# Substitutions in a minibinder against holo-[acyl-carrier-protein] synthase

Our target is holo-[acyl-carrier-protein] synthase from Gammaproteobacteria.

Target sequence: MISGIGTDLIYIERIDATWQRFGERFLKRLLSENEYRQFESRGRDVRYLAKRFAAKEAAAKALGVGIGARARLCEIEVLNNPLGKPELSFYGAAADTIREQGIVGSHIALTDESDLAQAFVVFER

Starting minibinder sequence: QSAFEIAESMMEIAKGGIGLDETVRLFLLVFEPDGEESEEERKEREEALAELQAYVAKLQAEQAAAQ

Modelled complex:
Amino acid sequence: MISGIGTDLIYIERIDATWQRFGERFLKRLLSENEYRQFESRGRDVRYLAKRFAAKEAAAKALGVGIGARARLCEIEVLNNPLGKPELSFYGAAADTIREQGIVGSHIALTDESDLAQAFVVFER
Amino acid sequence: QSAFEIAESMMEIAKGGIGLDETVRLFLLVFEPDGEESEEERKEREEALAELQAYVAKLQAEQAAAQ
Repeated sequence: MISGIGTDLIYIERIDATWQRFGERFLKRLLSENEYRQFESRGRDVRYLAKRFAAKEAAAKALGVGIGARARLCEIEVLNNPLGKPELSFYGAAADTIREQGIVGSHIALTDESDLAQAFVVFER
Repeated sequence: QSAFEIAESMMEIAKGGIGLDETVRLFLLVFEPDGEESEEERKEREEALAELQAYVAKLQAEQAAAQ
């Protein structure tokens, strides 16, 4: 049973401008530790950041929560399986929220084109 | 760097006129407290957020009026 759906679309330029102005403060609040290492290994690509922001915003919308104590963006992790498919993992307060809502499955799609990044998230219970 | 300086930076980023809701969300992300926040820090953050939201609402109204 679908329990939530969320989508988000962001201009990569807006992510770039935010990163240039706020540096590590932005990165540490956006990325999990594993994502930070992946970001570095992929050459610190701003498109990576934009897709992560869109993904985590889409996940927060699908949960019906705002950015904050109940679901921090660095606690919503998007990495890839061996086939390159994006997969969601949750930690801390975000994991607690997932459990409290009875969510048993998650699905995500990511894309970027030209100057935009987009994500789509579906939760099941 | 003060909450008002951060809000001013986000207002400049918002001048692109597109994705204004994301600009407010980016402010909230960047200004998320690292630990316990003092009452004074919370009030400053809330005031800066209100200024940014007012600025974004002004830009949205200007876009609507231009239609």

Every structure and every effect on binding that follows is computed, and none is measured.

## L20F

We begin with L20F, in the binder's second helix, and the modelled interaction stays about the same. Leu20 only grazes the target's Arg14, and so does phenylalanine, so the larger ring apparently finds nothing more to hold. The starting design remains our template, the best design so far, on which each mutant is built and against which it is judged.

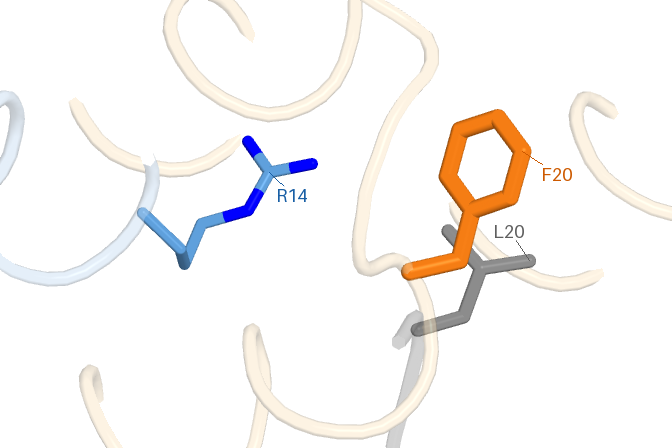
L20F beside the target's Arg14, with the old side chain in gray, the new one in orange and the target residue in blue. In every panel, a dashed line is a polar contact in that particular model; the description keeps to bonds found in a majority of the models.

## V30Y

Further along that helix we try V30Y, which is predicted to bind far worse. Val30 rests against the target's Phe22 and makes backbone hydrogen bonds with its Arg25 and Arg29. The mutant cannot be placed reliably, so we can only infer that tyrosine is too bulky where the chains approach so closely. We keep valine.

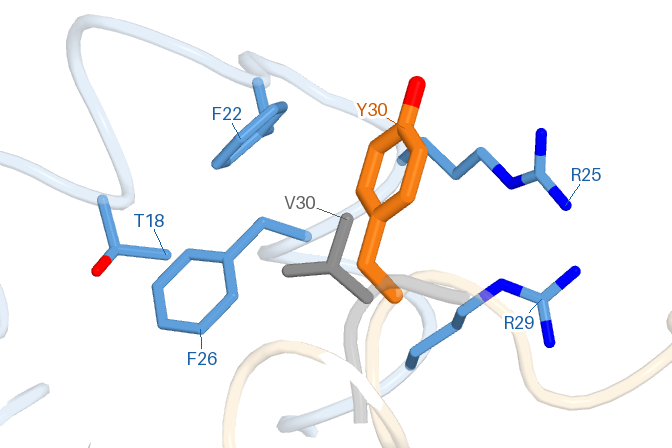
V30Y with the target's Phe22, Arg25, Phe26 and Arg29.

## L29N

With L29N, next door, the modelled interaction gets weaker. Leu29 sits in a largely hydrophobic patch formed by the target's Phe26, Arg29, Leu30, Phe53 and Leu73. Asparagine yields no trustworthy arrangement of the complex. It is close to leucine in size, but its amide would probably give up water here without finding good hydrogen-bond partners.

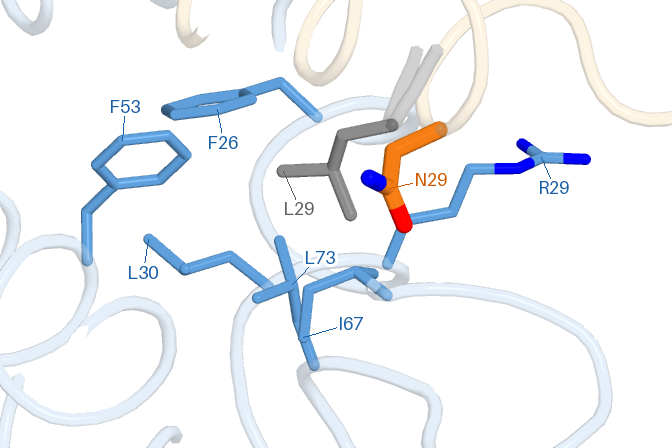
L29N among the target's Phe26, Leu30, Phe53 and Leu73.

## E32P

Now take E32P, in the loop after the second helix. This mutant is predicted to bind much worse. Glu32 makes a backbone hydrogen bond with the target's Arg29 and lies against its Arg72, forming a salt bridge. With proline, the binder's position is uncertain. Proline removes the charge, lacks a backbone NH and restricts the loop's shape, and any of these could matter.

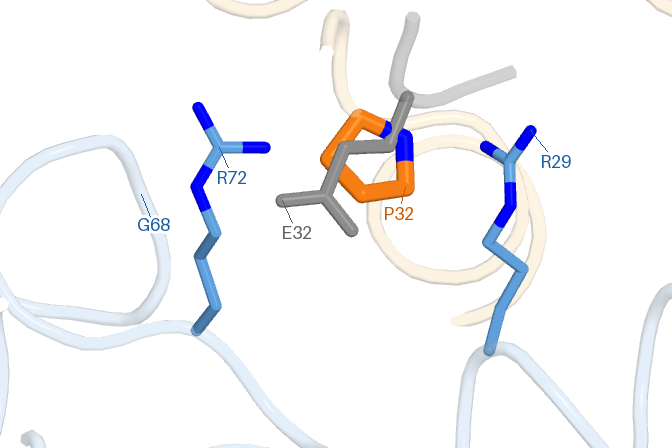
E32P with the target's Arg29, Gly68 and Arg72.

## E22Q

Back in the second helix, E22Q makes the modelled interaction stronger. Glu22 touches the target's Ile10, but holds a negative charge near the target's Asp8. Glutamine keeps the Ile10 contact and hydrogen bonds to the target backbone at Leu9 and Tyr11.

The neutral amide has nearly the same shape as the carboxylate and can donate hydrogen bonds. The new bonds and the relief from repulsion plausibly outweigh the loss of a backbone hydrogen bond between binder Gly19 and target Arg14. E22Q joins the template.

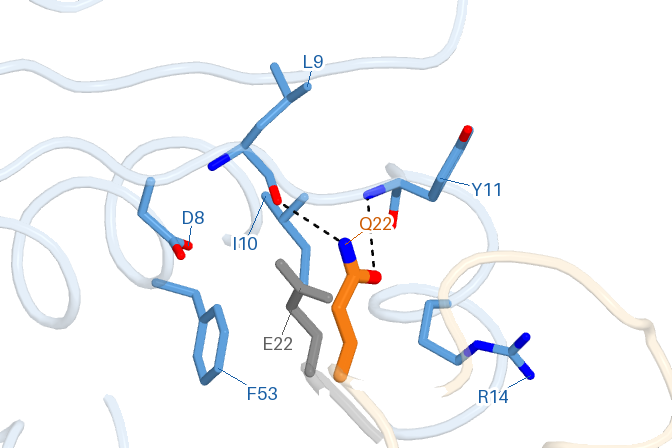
E22Q with the target's Asp8, Leu9, Ile10 and Tyr11.

## G16Y

In the loop between the helices we try G16Y, and the modelled interaction gets far weaker. Gly16 hardly meets the target, just brushing Arg14, and the mutant gives no dependable contacts to compare. Glycine may permit a turn that other residues find difficult, or there may be no room for a ring.

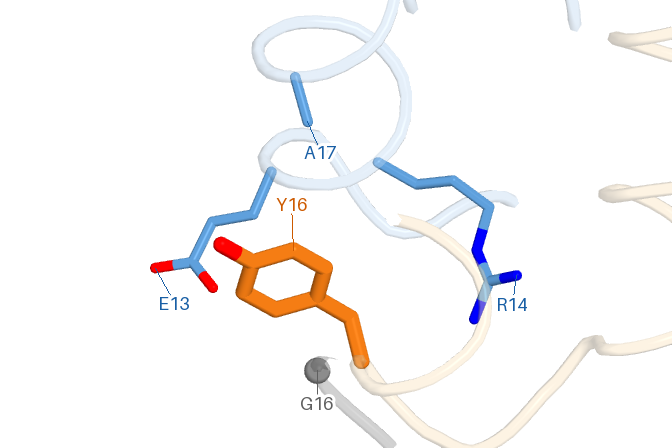
G16Y near the target's Glu13, Arg14 and Ala17.

## L29F

We return to binder position 29 with L29F, which is predicted to bind far worse. Leucine nestles among the target's Phe26, Leu30, Phe53 and Leu73, whereas the mutant finds no convincing fit. Taken with the asparagine result, this suggests that the patch selects for shape as well as hydrophobicity. Leucine stays.

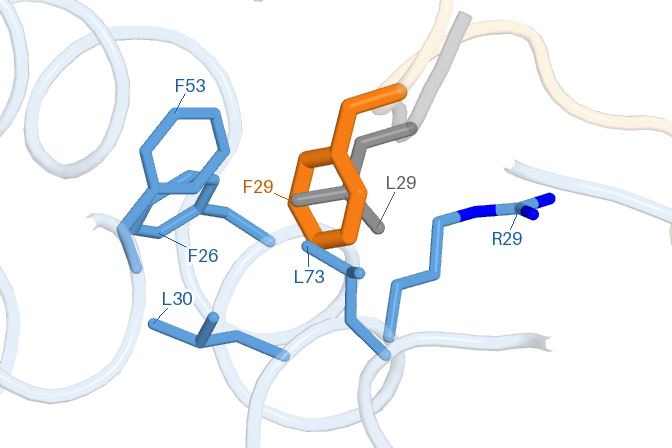
L29F among the target's Phe26, Arg29, Leu30, Phe53 and Leu73.

## I18P

The substitution I18P, in the loop between the helices, strengthens the modelled interaction. Ile18 lies against the target's Tyr11 and has a backbone hydrogen bond with its Arg14. Proline keeps both and also touches the target's Glu13, while binder Gly17 gains a backbone hydrogen bond to Arg14. Proline's rigidity may hold this loop in a shape that presents its backbone to the arginine. The template is now I18P/E22Q.

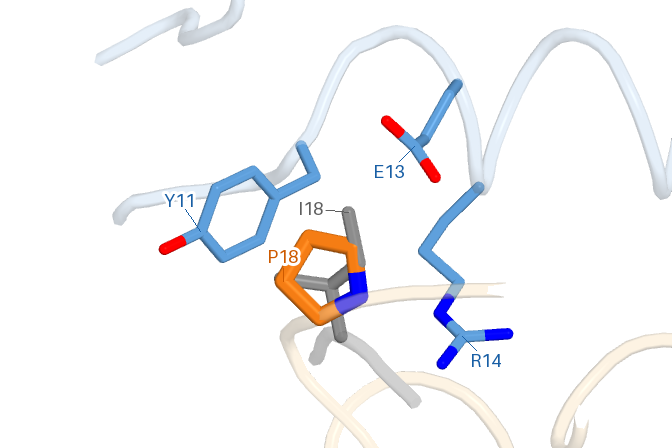
I18P with the target's Tyr11, Glu13 and Arg14.

## I13V

Moving to the first helix, we find that I13V is predicted to bind worse. Ile13 packs against the target's Ala17 and Arg21 and makes a backbone hydrogen bond with its Arg14. Valine, one carbon smaller, holds no lasting contact.

The effect spreads: binder Ile6 loses the target's Phe22, and binder Ser9 loses the target's Arg21. The second helix gains some packing, but evidently too little to compensate. Isoleucine's reach seems to help seat the first helix, and we keep it.

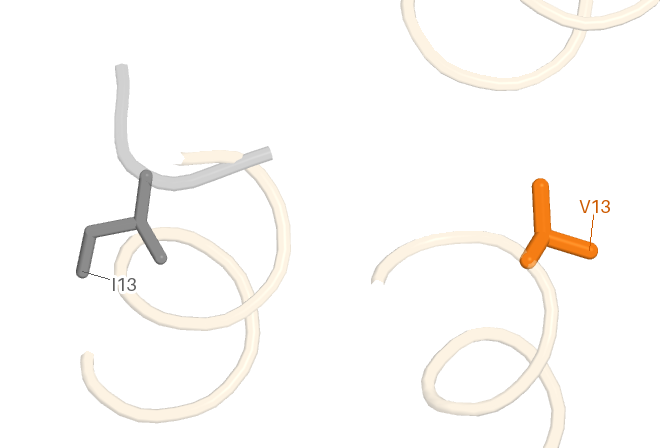
I13V, with the old binder laid onto the new pose.

## P33D

With P33D, in the loop after the second helix, the modelled interaction gets weaker. Pro33 only skims the target's Arg29, and aspartate adds a backbone hydrogen bond with its Arg72. Elsewhere, though, binder Ala14 loses its backbone hydrogen bond to target Arg14, and binder Pro18 parts from target Glu13. The local gain appears to cost more than it brings.

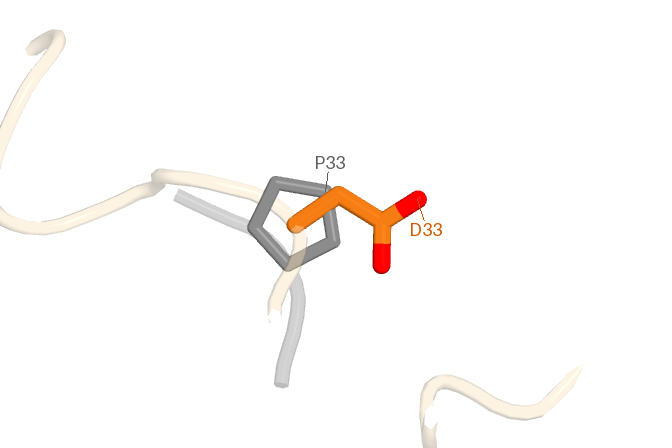
Close-up of P33D in the binder.

## Q1R

At the binder's N-terminus, Q1R leaves predicted binding essentially unchanged. Gln1 has only a glancing contact with the target's Arg25. Arginine reaches the target's Phe22 but brings a positive charge near its Arg21, and packing is lost between binder Pro18 and target Glu13, and between binder Leu26 and target Phe26. These effects may cancel, and the template keeps glutamine.

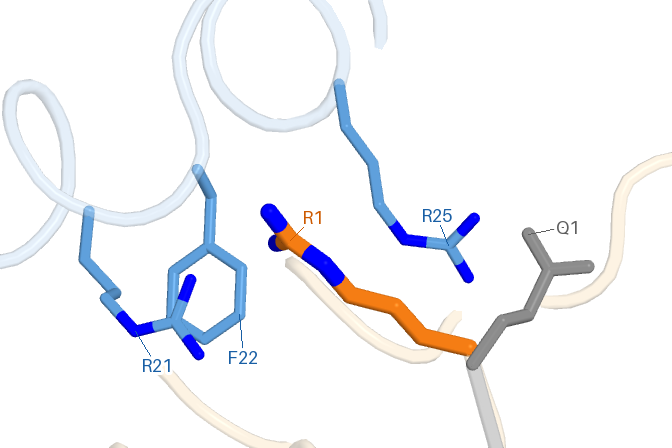
Q1R with the target's Arg21, Phe22 and Arg25.

## M10F

Next comes M10F, in the first helix, and this mutant is predicted to bind better. Met10 leans on the target's Phe22, while phenylalanine covers both Phe22 and Thr18. Binder Leu26 gives up its own contact with that threonine. A broad, rigid ring probably suits this aromatic surface better than a flexible methionine does. Our template becomes M10F/I18P/E22Q.

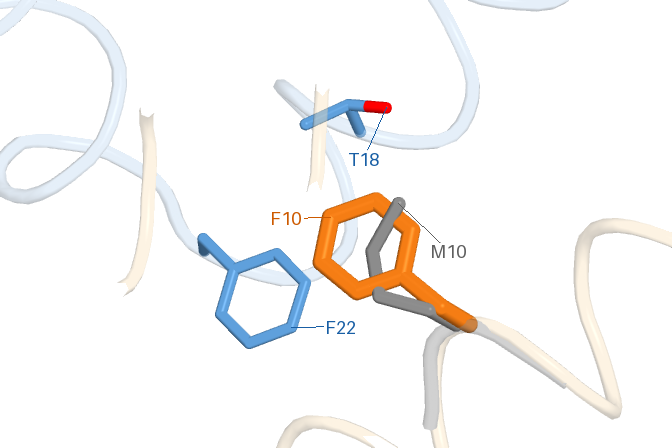
M10F with the target's Thr18 and Phe22.

## P18I

P18I puts the original residue back in the loop, and the modelled interaction weakens. Isoleucine retains the contacts with the target's Tyr11 and Arg14 but misses its Glu13, and binder Ala14 loses its backbone hydrogen bond to Arg14. This supports the idea that proline organizes the nearby backbone, and Pro18 stays.

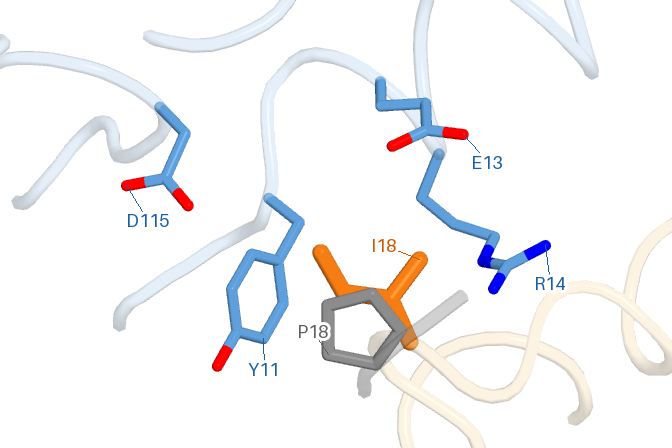
P18I with the target's Tyr11, Glu13, Arg14 and Asp115.

## S9A

For S9A, in the first helix, predicted binding is about the same. Ser9 touches the target's Arg21 and Phe22 and hydrogen bonds to that arginine. Alanine preserves the packing without the hydrogen bond, which suggests that the bond adds little, perhaps because water competes for it. The template retains serine.

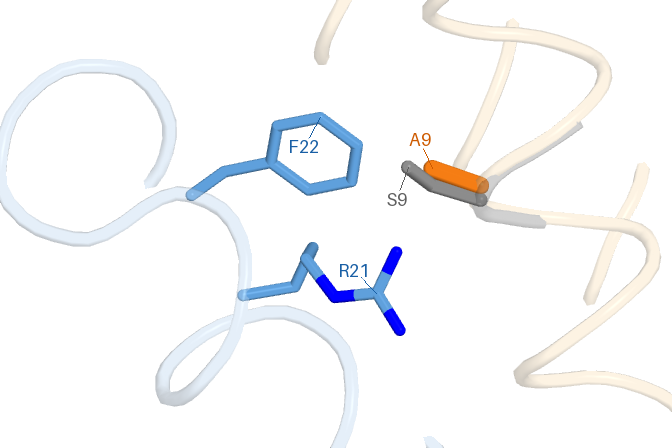
S9A with the target's Arg21 and Phe22.

## F31A

At the end of the second helix we make F31A, and the modelled interaction gets far stronger. Phe31 scarcely reaches the target's Arg25, and the same is true of alanine, so the contacts do not explain the result. Removing the ring might change how the binder's own helices settle, but that is conjecture. We carry F31A forward.

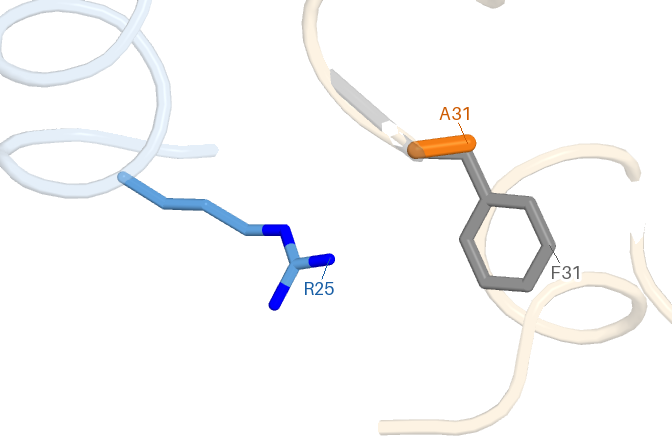
F31A beside the target's Arg25.

## E32K

The mutant E32K is predicted to bind far worse. In the current template, Glu32 has its backbone hydrogen bond with target Arg29 but no longer shows the salt bridge to target Arg72. Lysine keeps the backbone bond, while binder Ile13 loses its packing against target Arg21.

A positive charge is probably unwelcome near these arginines. Lysine and proline both remove the acid, which hints that negative charge helps here even without a direct salt bridge. We keep glutamate.

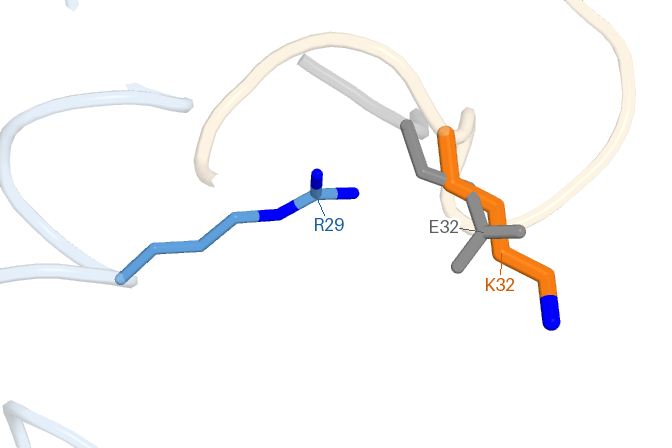
E32K beside the target's Arg29, with the old binder laid onto the new pose.

## I6Q

With I6Q, early in the first helix, the modelled interaction becomes much weaker. Ile6 sits against the target's Phe22, whereas glutamine finds no stable partner and the binder shifts. Binder Ser9 loses its hold on the target's Arg21 and Phe22. Binder Phe27 now meets Phe22, and the target's Arg25 gains a backbone hydrogen bond with binder Glu32 but also faces the like charge of binder Arg45. Ile6 seems to be a hydrophobic anchor, and it stays.

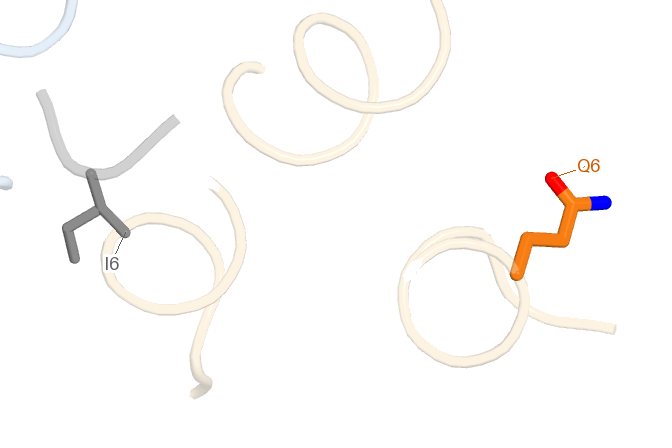
I6Q, with the old binder superimposed on the new pose.

## G19E

Just before the second helix, G19E gives a mutant predicted to bind far worse. Gly19 makes only faint contact with the target's Tyr11 and Arg14, and the glutamate mutant has no well-defined place on the target. Although an acid near an arginine sounds attractive, this loop may need glycine's small size or backbone freedom.

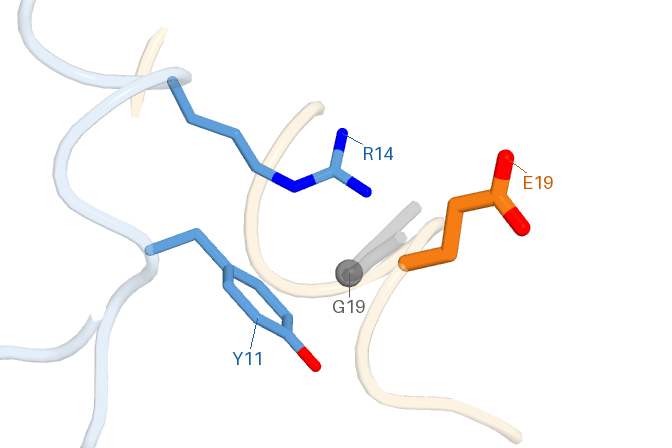
G19E near the target's Tyr11 and Arg14.

## F10M

F10M restores methionine to the first helix, and the modelled interaction gets far weaker. Phe10 covers the target's Thr18 and Phe22, but with methionine the complex can no longer be modelled with confidence. Earlier templates did tolerate methionine, so the ring may matter more now that binder Phe31 is gone. Phe10 stays.

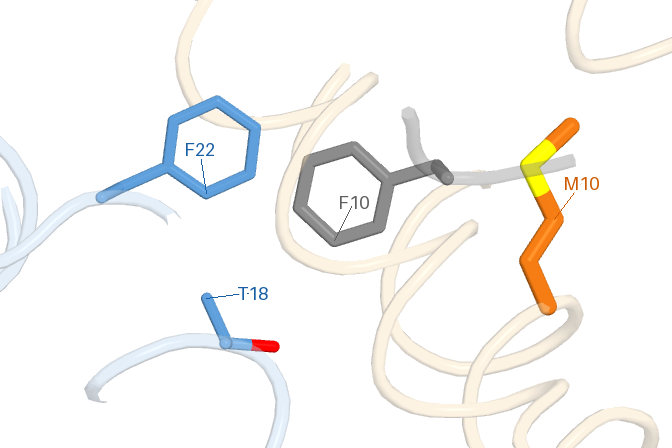
F10M with the target's Thr18 and Phe22, the mutant laid onto the template's pose.

## M10F/I18P/E22Q/F31A

The best design overall carries M10F/I18P/E22Q/F31A. It is predicted to bind far better than the starting design, and its interface is modelled with confidence.

Final sequence: QSAFEIAESFMEIAKGGPGLDQTVRLFLLVAEPDGEESEEERKEREEALAELQAYVAKLQAEQAAAQ

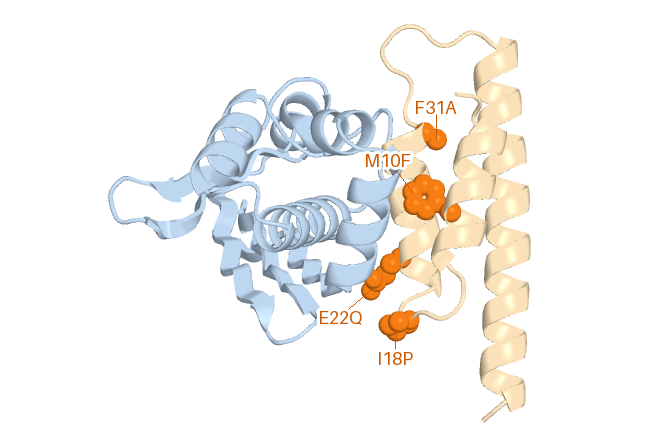
The final complex, with the target in pale blue, the binder in pale orange and the side chains of M10F/I18P/E22Q/F31A as orange spheres.

So what does this target want? On the binder's first helix, the predictions favor hydrophobic side chains with enough reach: Ile6 and an aromatic Phe10 against the target's Phe22, and Ile13 against its Ala17 and Arg21. Binder position 9 accepts serine or alanine. In the connecting loop they favor glycines at 16 and 19 and proline at 18, with the binder backbone hydrogen bonding to the target's Arg14.

On the second helix, they favor a neutral Gln22 beside the target's Asp8 and strand backbone, Leu29 in the hydrophobic patch, a compact Val30 and a small Ala31, with an acidic Glu32 just beyond. Binder Arg25 forms salt bridges with the target's Asp8 and Glu57, binder Leu26 packs against its Arg14, Phe26 and Phe53, and binder Asp34 pairs with its Arg29, although no mutant tests these positions.

The predictions argue against polar residues at binder positions 6 and 29, a shorter side chain at 13, aromatic rings at 29 through 31, and replacing either loop glycine. They also disfavor an acid at 22 or 33, and lysine or proline at 32.